# An antibody Fv interface with a DUF5776 domain

The surface covered by the antibody Fv on its target, a DUF5776 domain-containing protein from Bacillales, was formed mostly by loops, with smaller contributions from strand and helix. It combined a hydrophobic patch of leucine, valine and phenylalanine, approached mainly by the light chain (LC), with polar and charged residues facing the heavy chain (HC). All structures, and the effects of all substitutions, were computed rather than measured.

Target sequence: PRKVKTLVQCDLYNSVDFTEKHKTGGTYPPGTIFTISGMGKTKGGTPRLKTKSGYYLTANTKFVKKI

Starting design: VH: EVQLLESGPGLVKPSQTLSLTCTVSGGSISSGDYEWSWIRQHPGKGLEWIGYIDSSGRAKYNPSLKSRVAMSVDTSKNQFSLTLSSVTAADTAVYYCARFLLDYRYFDIWGQGTLVTVSS VL: DIQMTQSPSSLSASVGDRVTIACRASQSIALALNWYQQKPGKAPKLLIYAADTLYSGVPSRFSGSGSGTDFTLTISSVRPEDFATYFCQQKTGNRWTFGQGTKVDIK

Predicted starting complex, target first:
């Protein structure tokens, strides 16, 4: 199982599109660990991490790192 | 090449409403990768974020301005707009529109800026 | 609310000097700090994001460092075209905060 750790405050989204309407409301501080179940992409090709709960997280390695 | 351009009156009288429009060319305002912001810079001073709007029309504003500001998006014209009501001389500034790239968390494209002067 | 304080407010440098600009956040922002350059009459341009990552096309003489509350922008060898004002910027939640700016004048 792949895990990542947040390096900055991150939100979770119910879509690969990180607009306000897709925010789950959860805000996660730096150091939060997520188990990754898969990946997705926006229409423009921007990759996203899919967490085990089914929500999406940034895939930008400046903001999350594998652990 | 994506470009942003501010338009609107350069002179507004006190107590009136300042209205500005940002026209996006070379790209679509309807992308879920971006948020669209207004940022102003008072003469000889730093930058103050006013608010942003996403392609669905949801906006968030700087709390210090929230009671006077409104933003909207017109996807058919590829534009987003700002109104600021009840202006005073303190609202004199260069107003920029800017694109915020969500996945990288920075403003990557700015308009050239438009000076708005609030004066009798 | 997170305040961003830059120091110094202004400085003068000769071509070739090493220039260092500091930015302090009133509480930790981890590495979520950007630097912008603004020349007179122009919009700001991004130099560095995520504290230390150089934006595409920015000359390698620019670098960033820091995390938490203390951040630094460095110009290793100042060029005449580096005359500008530099701003740090953070975003927490729905709030963007800019530092007040540091004006760099070339002697």
């Amino acid at each position: 199982p792949r895990k990542v750790k947040t390096l900055v405050q991150c939100d979770l989204y119910n879509s690969v599109d990180f607009t306000e309407k897709h925010k789950t409301g959860g805000t996660y501080p730096p150091g939060t660990i997520f188990t990754i179940s898969g990946m997705g992409k926006t229409k423009g090709g921007t990759p996203r991490l899919k967490t085990k709960s089914g929500y999406y997280l940034t895939a930008n390695t400046k903001f999350v790192k594998k652990i | 090449e994506v470009q942003l351009l501010e338009s609107g009156p350069g002179l507004v009288k006190p107590s009136q409403t300042l209205s500005l429009t940002c026209t996006v060319s070379g790209g679509s305002i309807s992308s879920g990768d971006y948020e669209w912001s207004w940022i102003r810079q008072h003469p000889g001073k730093g930058l103050e974020w006013i608010g942003y709007i996403d392609s669905s029309g949801r906006a968030k504003y700087n709390p210090s301005l929230k009671s006077r500001v409104a933003m909207s998006v017109d996807t058919s014209k590829n534009q987003f707009s700002l109104t600021l009501s009840s202006v005073t001389a303190a609202d004199t500034a260069v107003y920029y529109c800017a694109r915020f790239l969500l996945d990288y968390r920075y403003f990557d494209i700015w308009g050239q800026g438009t000076l708005v002067t609030v004066s009798s | 609310d997170i305040q961003m304080t830059q120091s110094p407010s202004s400085l003068s440098a000769s071509v070739g000097d090493r220039v260092t600009i500091a930015c302090r956040a009133s509480q930790s922002i981890a590495l979520a700090l950007n630097w912008y350059q603004q020349k007179p009459g122009k919009a700001p341009k991004l130099l560095i994001y995520a504290a230390d990552t150089l934006y595409s096309g920015v000359p390698s003489r620019f670098s960033g460092s820091g995390s938490g509350t203390d951040f630094t922008l460095t110009i290793s060898s100042v060029r005449p075209e580096d005359f500008a004002t530099y701003f740090c910027q953070q975003k927490t939640g729905n709030r963007w905060t800019f530092g007040q700016g540091t004006k760099v004048d070339i002697k």

Numbering is sequential along each chain and follows no antibody scheme. Binder residues carry the prefix HC or LC, and all others belong to the target. Each step was made on, and compared with, the best design up to that point, termed the working design.

## The CDR-H3 loop

In the HC R105L variant, the first examined, predicted recognition of the target was far poorer. The arginine had hydrogen-bonded to the backbone of Q9 and rested against F63. Leucine offers hydrophobic surface but no side-chain donor, which may explain the loss, although the variant could not be placed reliably on the target.

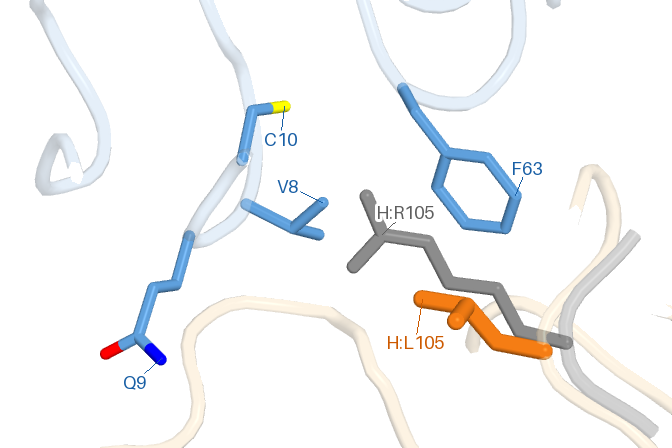
HC R105L beside target V8, Q9, C10 and F63, with the old side chain in gray, the new one in orange and target residues in blue. Dashes in these pictures mark polar contacts in a single prediction; the discussion ignores those that don't recur across predictions.

The second step concerned HC L102W/D103Y, for which modelled binding worsened greatly. HC L102 had lain against F18, while HC D103 had formed a salt bridge with R48, touched T46, and hydrogen-bonded to T58 and, through its backbone, to N60. No dependable arrangement emerged with the two aromatic residues. Added bulk and lost charge were both plausible causes, and their effects could not be separated.

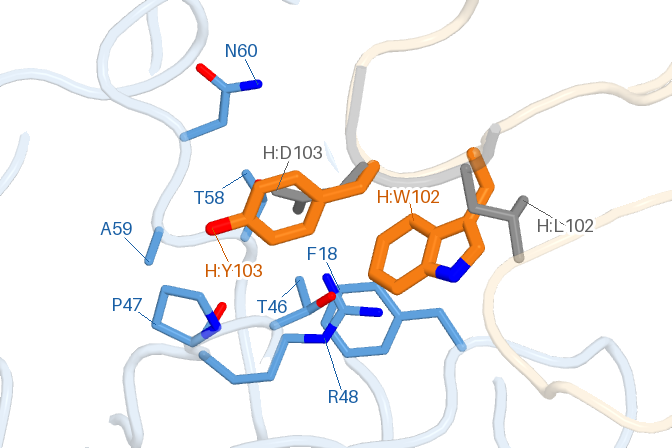
HC L102W/D103Y laid onto the earlier design's pose, near target F18, T46, R48, T58 and N60.

## The CDR1 loops

LC A30S, in CDR-L1, gave a binder expected to be about as tight as the working design. Serine preserved the alanine's contacts with V8 and P30 and added a hydrogen bond to the backbone of L7, while LC N94 gained one to K23. These bonds may have done little more than replace bonds to water. The substitution was not retained.

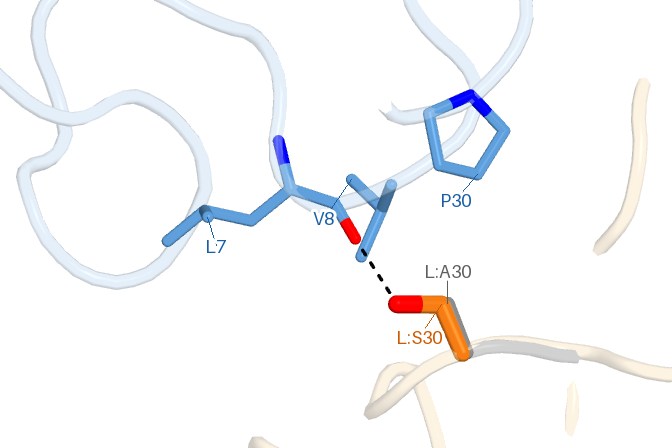
LC A30S with target L7, V8 and P30.

Benchmarked against the working design, the CDR-H1 variant HC G32D ranked about equally for predicted binding. Glycine had only grazed D17, F18 and T19. Aspartate reached D17 and T42, but placed its negative charge near that of D17, so repulsion may have offset the added contact. The working design was unchanged.

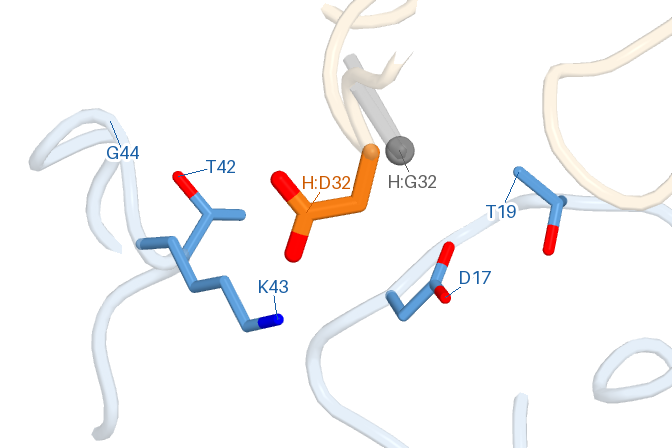
HC G32D among target D17, T19, T42, K43 and G44.

With HC G32S at the same position, computed recognition of the target was far better. Serine both lay against D17 and hydrogen-bonded to it, although elsewhere LC A50 lost contact with K62. Comparison with aspartate suggested that the benefit came from presenting a neutral donor to the target's carboxylate, which provided contact without repulsion. This variant became the working design.

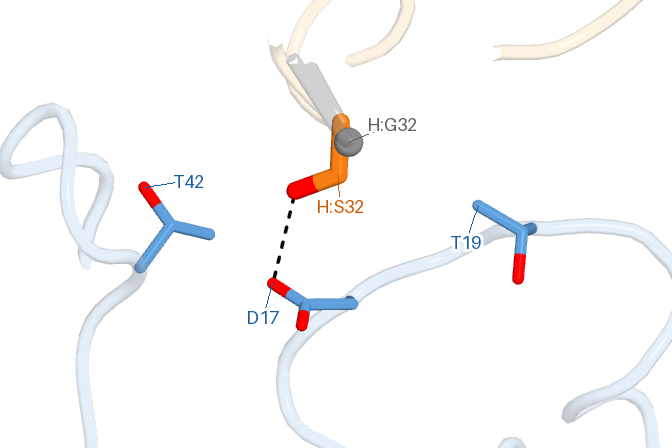
HC G32S with target D17, T19 and T42.

The next step paired HC D33P in CDR-H1 with LC T53I in CDR-L2, and predicted binding fell sharply. The aspartate had hydrogen-bonded to the strand residues T42 and T46, and the threonine to K62. Neither new side chain can form such bonds, and proline also constrains the backbone. The modelled complex was too uncertain to interpret, and either substitution could have been responsible.

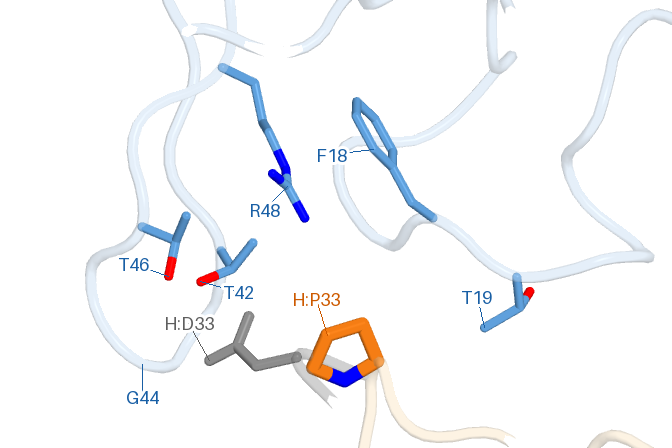
HC D33P near target F18, T42, T46 and R48.

## CDR-H2 and the region around E20

HC D54N produced a binder modelled as far looser than the working design. The aspartate had contacted T19 and E20 and hydrogen-bonded to the E20 backbone, whereas asparagine merely brushed T19. HC Y52 also lost its hold on E20, and LC A50 its contact with F63. Because the two side chains are similar in size, the carboxylate's strength as an acceptor probably helped to seat this loop.

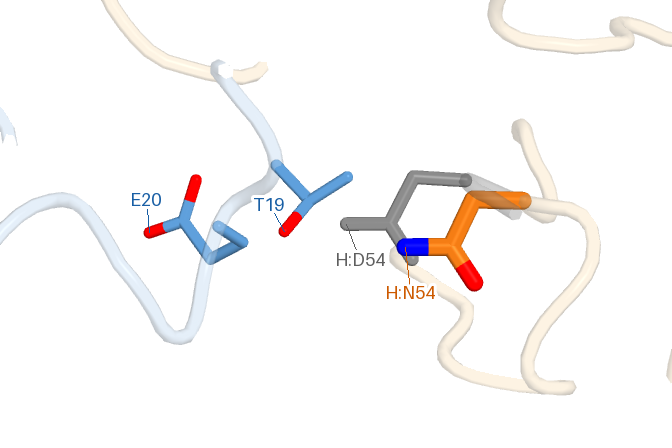
HC D54N beside target T19 and E20.

Set against the working design, HC Y52G/Y104R combined with LC N94H ranked far lower for computed binding. Glycine abolished the hydrogen bond and packing of HC Y52 with E20, and the histidine in CDR-L3 did not reproduce the bond from LC N94 to K23. In CDR-H3, HC Y104 had lightly touched N60 and F63, but the arginine met target S53 and Y55, bonding to the S53 backbone. The Fv had adopted a different pose, so these contacts did not simply extend the earlier interface, and no single substitution could be blamed.

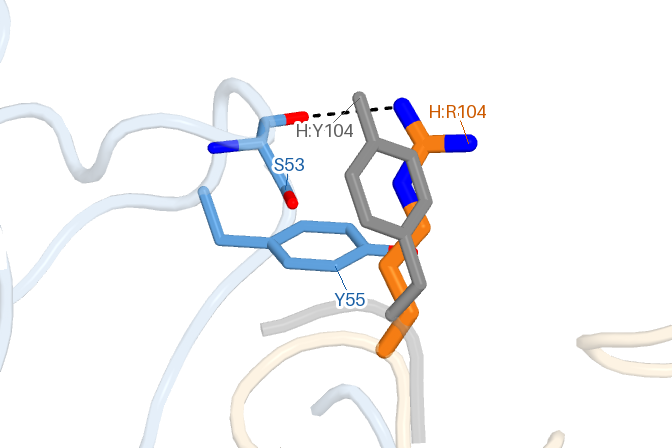
HC Y104R with target S53 and Y55, the old binder laid onto the new pose.

## The surface around V8, Q9 and F63

In the LC L31G/T53P variant, expected recognition was much poorer. LC L31 had covered V8 and F63, and LC T53 had both touched and hydrogen-bonded to K62. The variant found no well-defined position on the target. Loss of hydrophobic cover, loss of the hydroxyl and altered backbone preferences in the two loops could each have contributed.

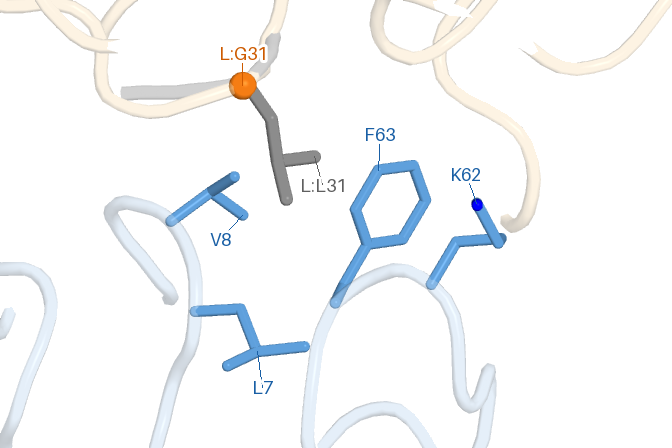
LC L31G near target L7, V8, K62 and F63.

The following step introduced LC L31I/A32L/W96S, and modelled binding improved. Isoleucine kept the contact with V8 but not F63, while LC L32 engaged both, where alanine had scarcely reached V8. LC A30 lost contact with P30, and LC A50 with F63. LC position 96, in CDR-L3, had no persistent target contact before or after. A better fit over the hydrophobic patch was a reasonable inference, but no substitution was tested alone, and all three were carried forward.

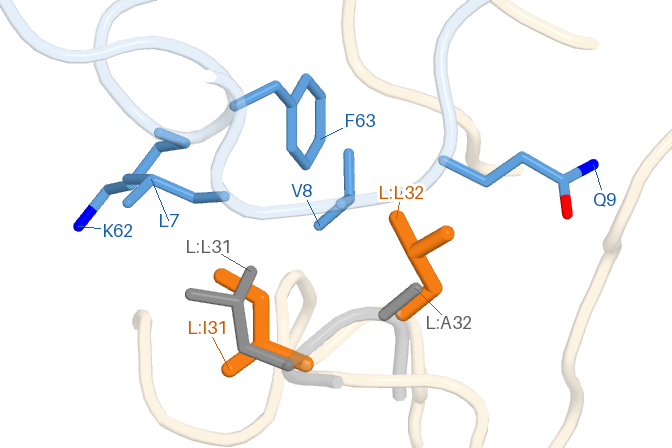
LC L31I/A32L with target L7, V8, Q9, K62 and F63.

HC R105L/F107Y with LC N94S yielded a binder predicted to be far looser than this new working design. Leucine still lay against F63, but the hydrogen bond to the Q9 backbone was gone. Neither residue at HC position 107 engaged the target consistently, and LC position 94 remained at the fringe of E20 and K23. Taken with the first step, in which HC R105L stood alone, this suggested that hydrophobic contact could not replace the arginine's polar interaction.

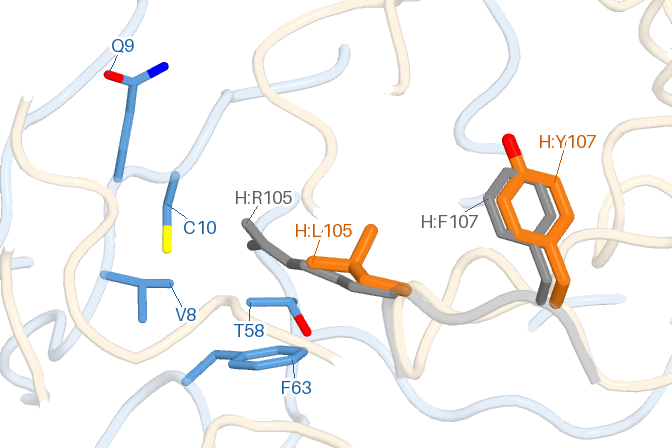
HC R105L/F107Y with target V8, Q9, C10, T58 and F63.

Compared with the working design, HC L101D with LC T92I ranked higher for predicted binding. In CDR-L3, threonine had made only glancing contact with Q9, whereas isoleucine packed against it and formed a hydrogen bond through its own backbone. HC position 101 had no sustained target contact in either form. Nearby, however, HC D103 exchanged its hydrogen bond to T58 for a further one to N60, and both it and HC Y104 settled against N60. An indirect effect of HC D101 on CDR-H3 was therefore possible, though it was not isolated. Both substitutions entered the working design.

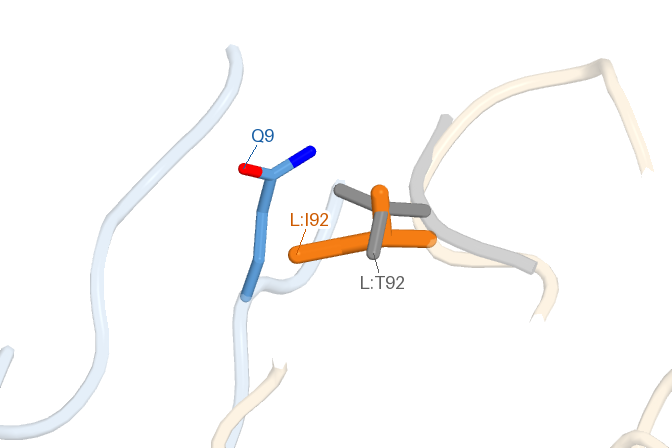
LC T92I beside target Q9.

## Heavy-chain contacts with charged residues

In the HC S56I variant, modelled recognition was far poorer. This small CDR-H2 residue had sat against K21 in the target's helical region, and with isoleucine no trustworthy complex was obtained. A larger, branched, nonpolar side chain may have fitted poorly beside the lysine, but the contacts did not establish the cause.

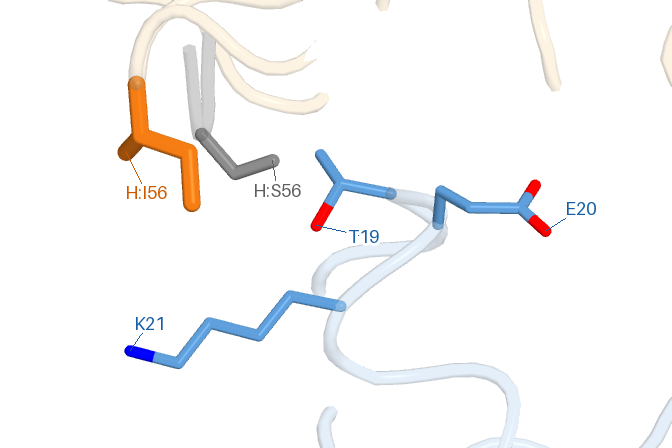
HC S56I near target T19, E20 and K21.

For HC D103Q, in CDR-H3, the computed consequence was weaker binding. Glutamine kept the contact with T46 and the backbone hydrogen bond to N60, but the salt bridge with R48 became a hydrogen bond, and the other contacts with N60 disappeared. HC Y104 also left N60 and the framework residue LC Y49 left K62, while HC L102 gained contact with F18. The longer, neutral amide thus appeared to be only a partial replacement for the carboxylate.

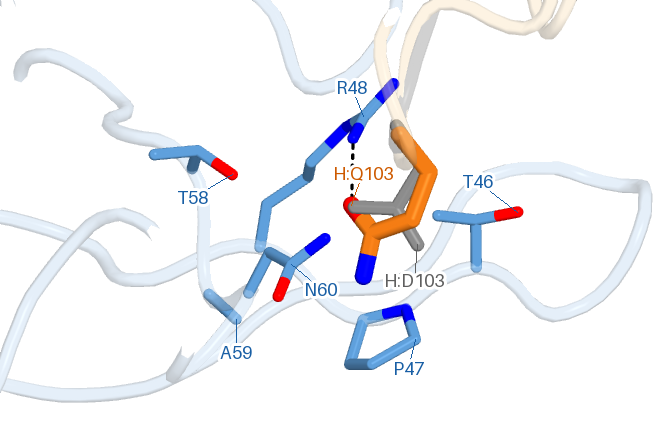
HC D103Q with target T46, R48, T58 and N60.

HC K60N/D103S together with the reversion LC I92T gave a binder expected to be much looser than the working design. The residues replaced had supplied the contact of HC K60 with E20, the network linking HC D103 to T46, R48 and N60, and the hold of LC I92 on Q9. The variant's placement was unresolved. A cost for losing the aspartate would agree with the preceding step, but three loops had changed at once.

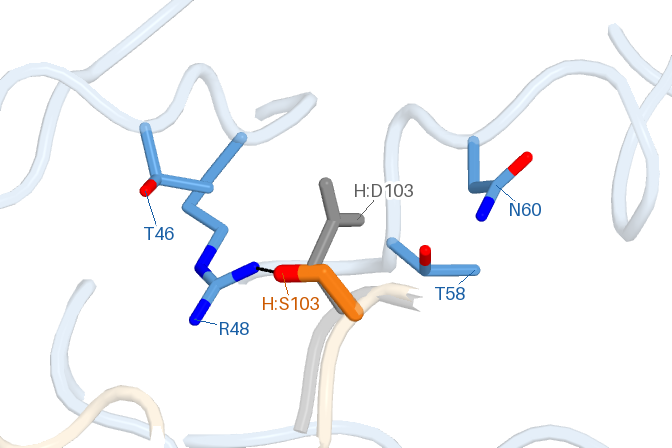
HC D103S near target T46, R48, T58 and N60.

Relative to the working design, HC S32R/R105H ranked far lower for modelled binding. HC R32 replaced the serine's hydrogen bond to D17 with a salt bridge and also touched T19. HC H105 stayed against F63 but lacked the bond to the Q9 backbone. Elsewhere, HC D33 lost its bond to T46 and HC Y52 its packing with E20, while HC E35 no longer lay near the like charge of E20. The earlier results at HC position 105 made the histidine a likely contributor, although the bulky HC R32 may also have disturbed its neighbours.

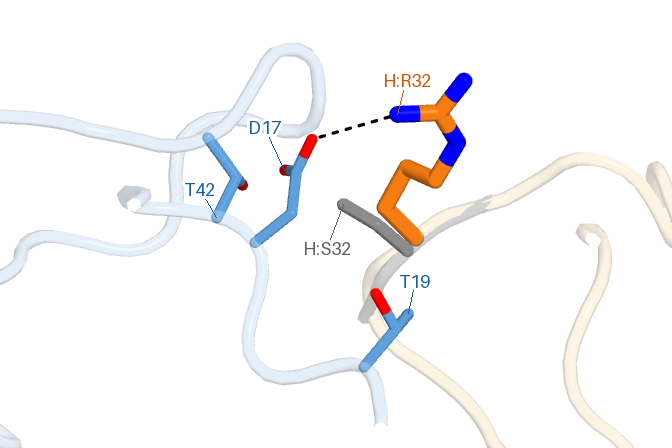
HC S32R with target D17, T19 and T42.

## The interface as a whole

The best design carried HC G32S/L101D and LC L31I/A32L/T92I/W96S. Its interface was modelled with confidence, and its predicted binding was far better than that of the starting design.

Final design: VH: EVQLLESGPGLVKPSQTLSLTCTVSGGSISSSDYEWSWIRQHPGKGLEWIGYIDSSGRAKYNPSLKSRVAMSVDTSKNQFSLTLSSVTAADTAVYYCARFDLDYRYFDIWGQGTLVTVSS VL: DIQMTQSPSSLSASVGDRVTIACRASQSIAILLNWYQQKPGKAPKLLIYAADTLYSGVPSRFSGSGSGTDFTLTISSVRPEDFATYFCQQKIGNRSTFGQGTKVDIK

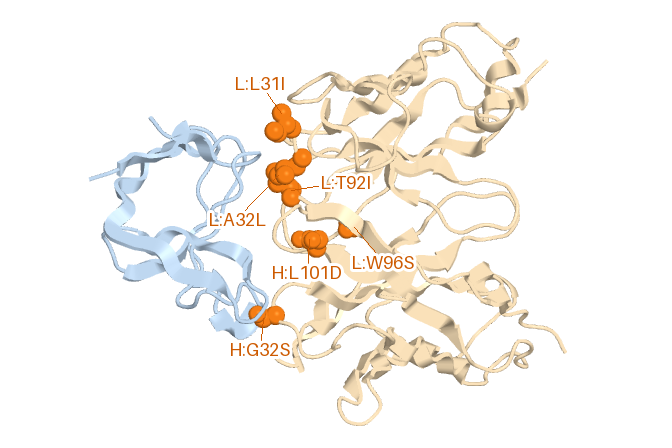
The whole final complex, with the target in pale blue, the binder in pale orange and the side chains that differ from the start as orange spheres.

In the heavy chain, the predictions favored closely matched polar groups: a small neutral donor at HC 32 for D17, an aspartate at HC 103 for R48 and N60, and an arginine at HC 105 to reach both the Q9 backbone and F63. Along T19, E20 and K21, they preferred aspartate to asparagine at HC 54 and serine to isoleucine at HC 56. The hydrogen-bonding residues HC D33, HC Y52 and LC T53 also appeared worth keeping, although they were changed only in combinations.

In the light chain, the predictions favored aliphatic side chains at LC 31 and LC 32 over V8 and F63, and isoleucine at LC 92 against Q9. These arrived alongside LC W96S and HC L101D respectively, which may have contributed indirectly. The models argued against neutralizing HC D54 or HC D103, replacing HC R105, and combinations that put glycine or proline at contact positions. An added hydrogen bond or salt bridge did not by itself ensure better predicted binding, and the favored designs extended the interface while keeping these polar anchors in place.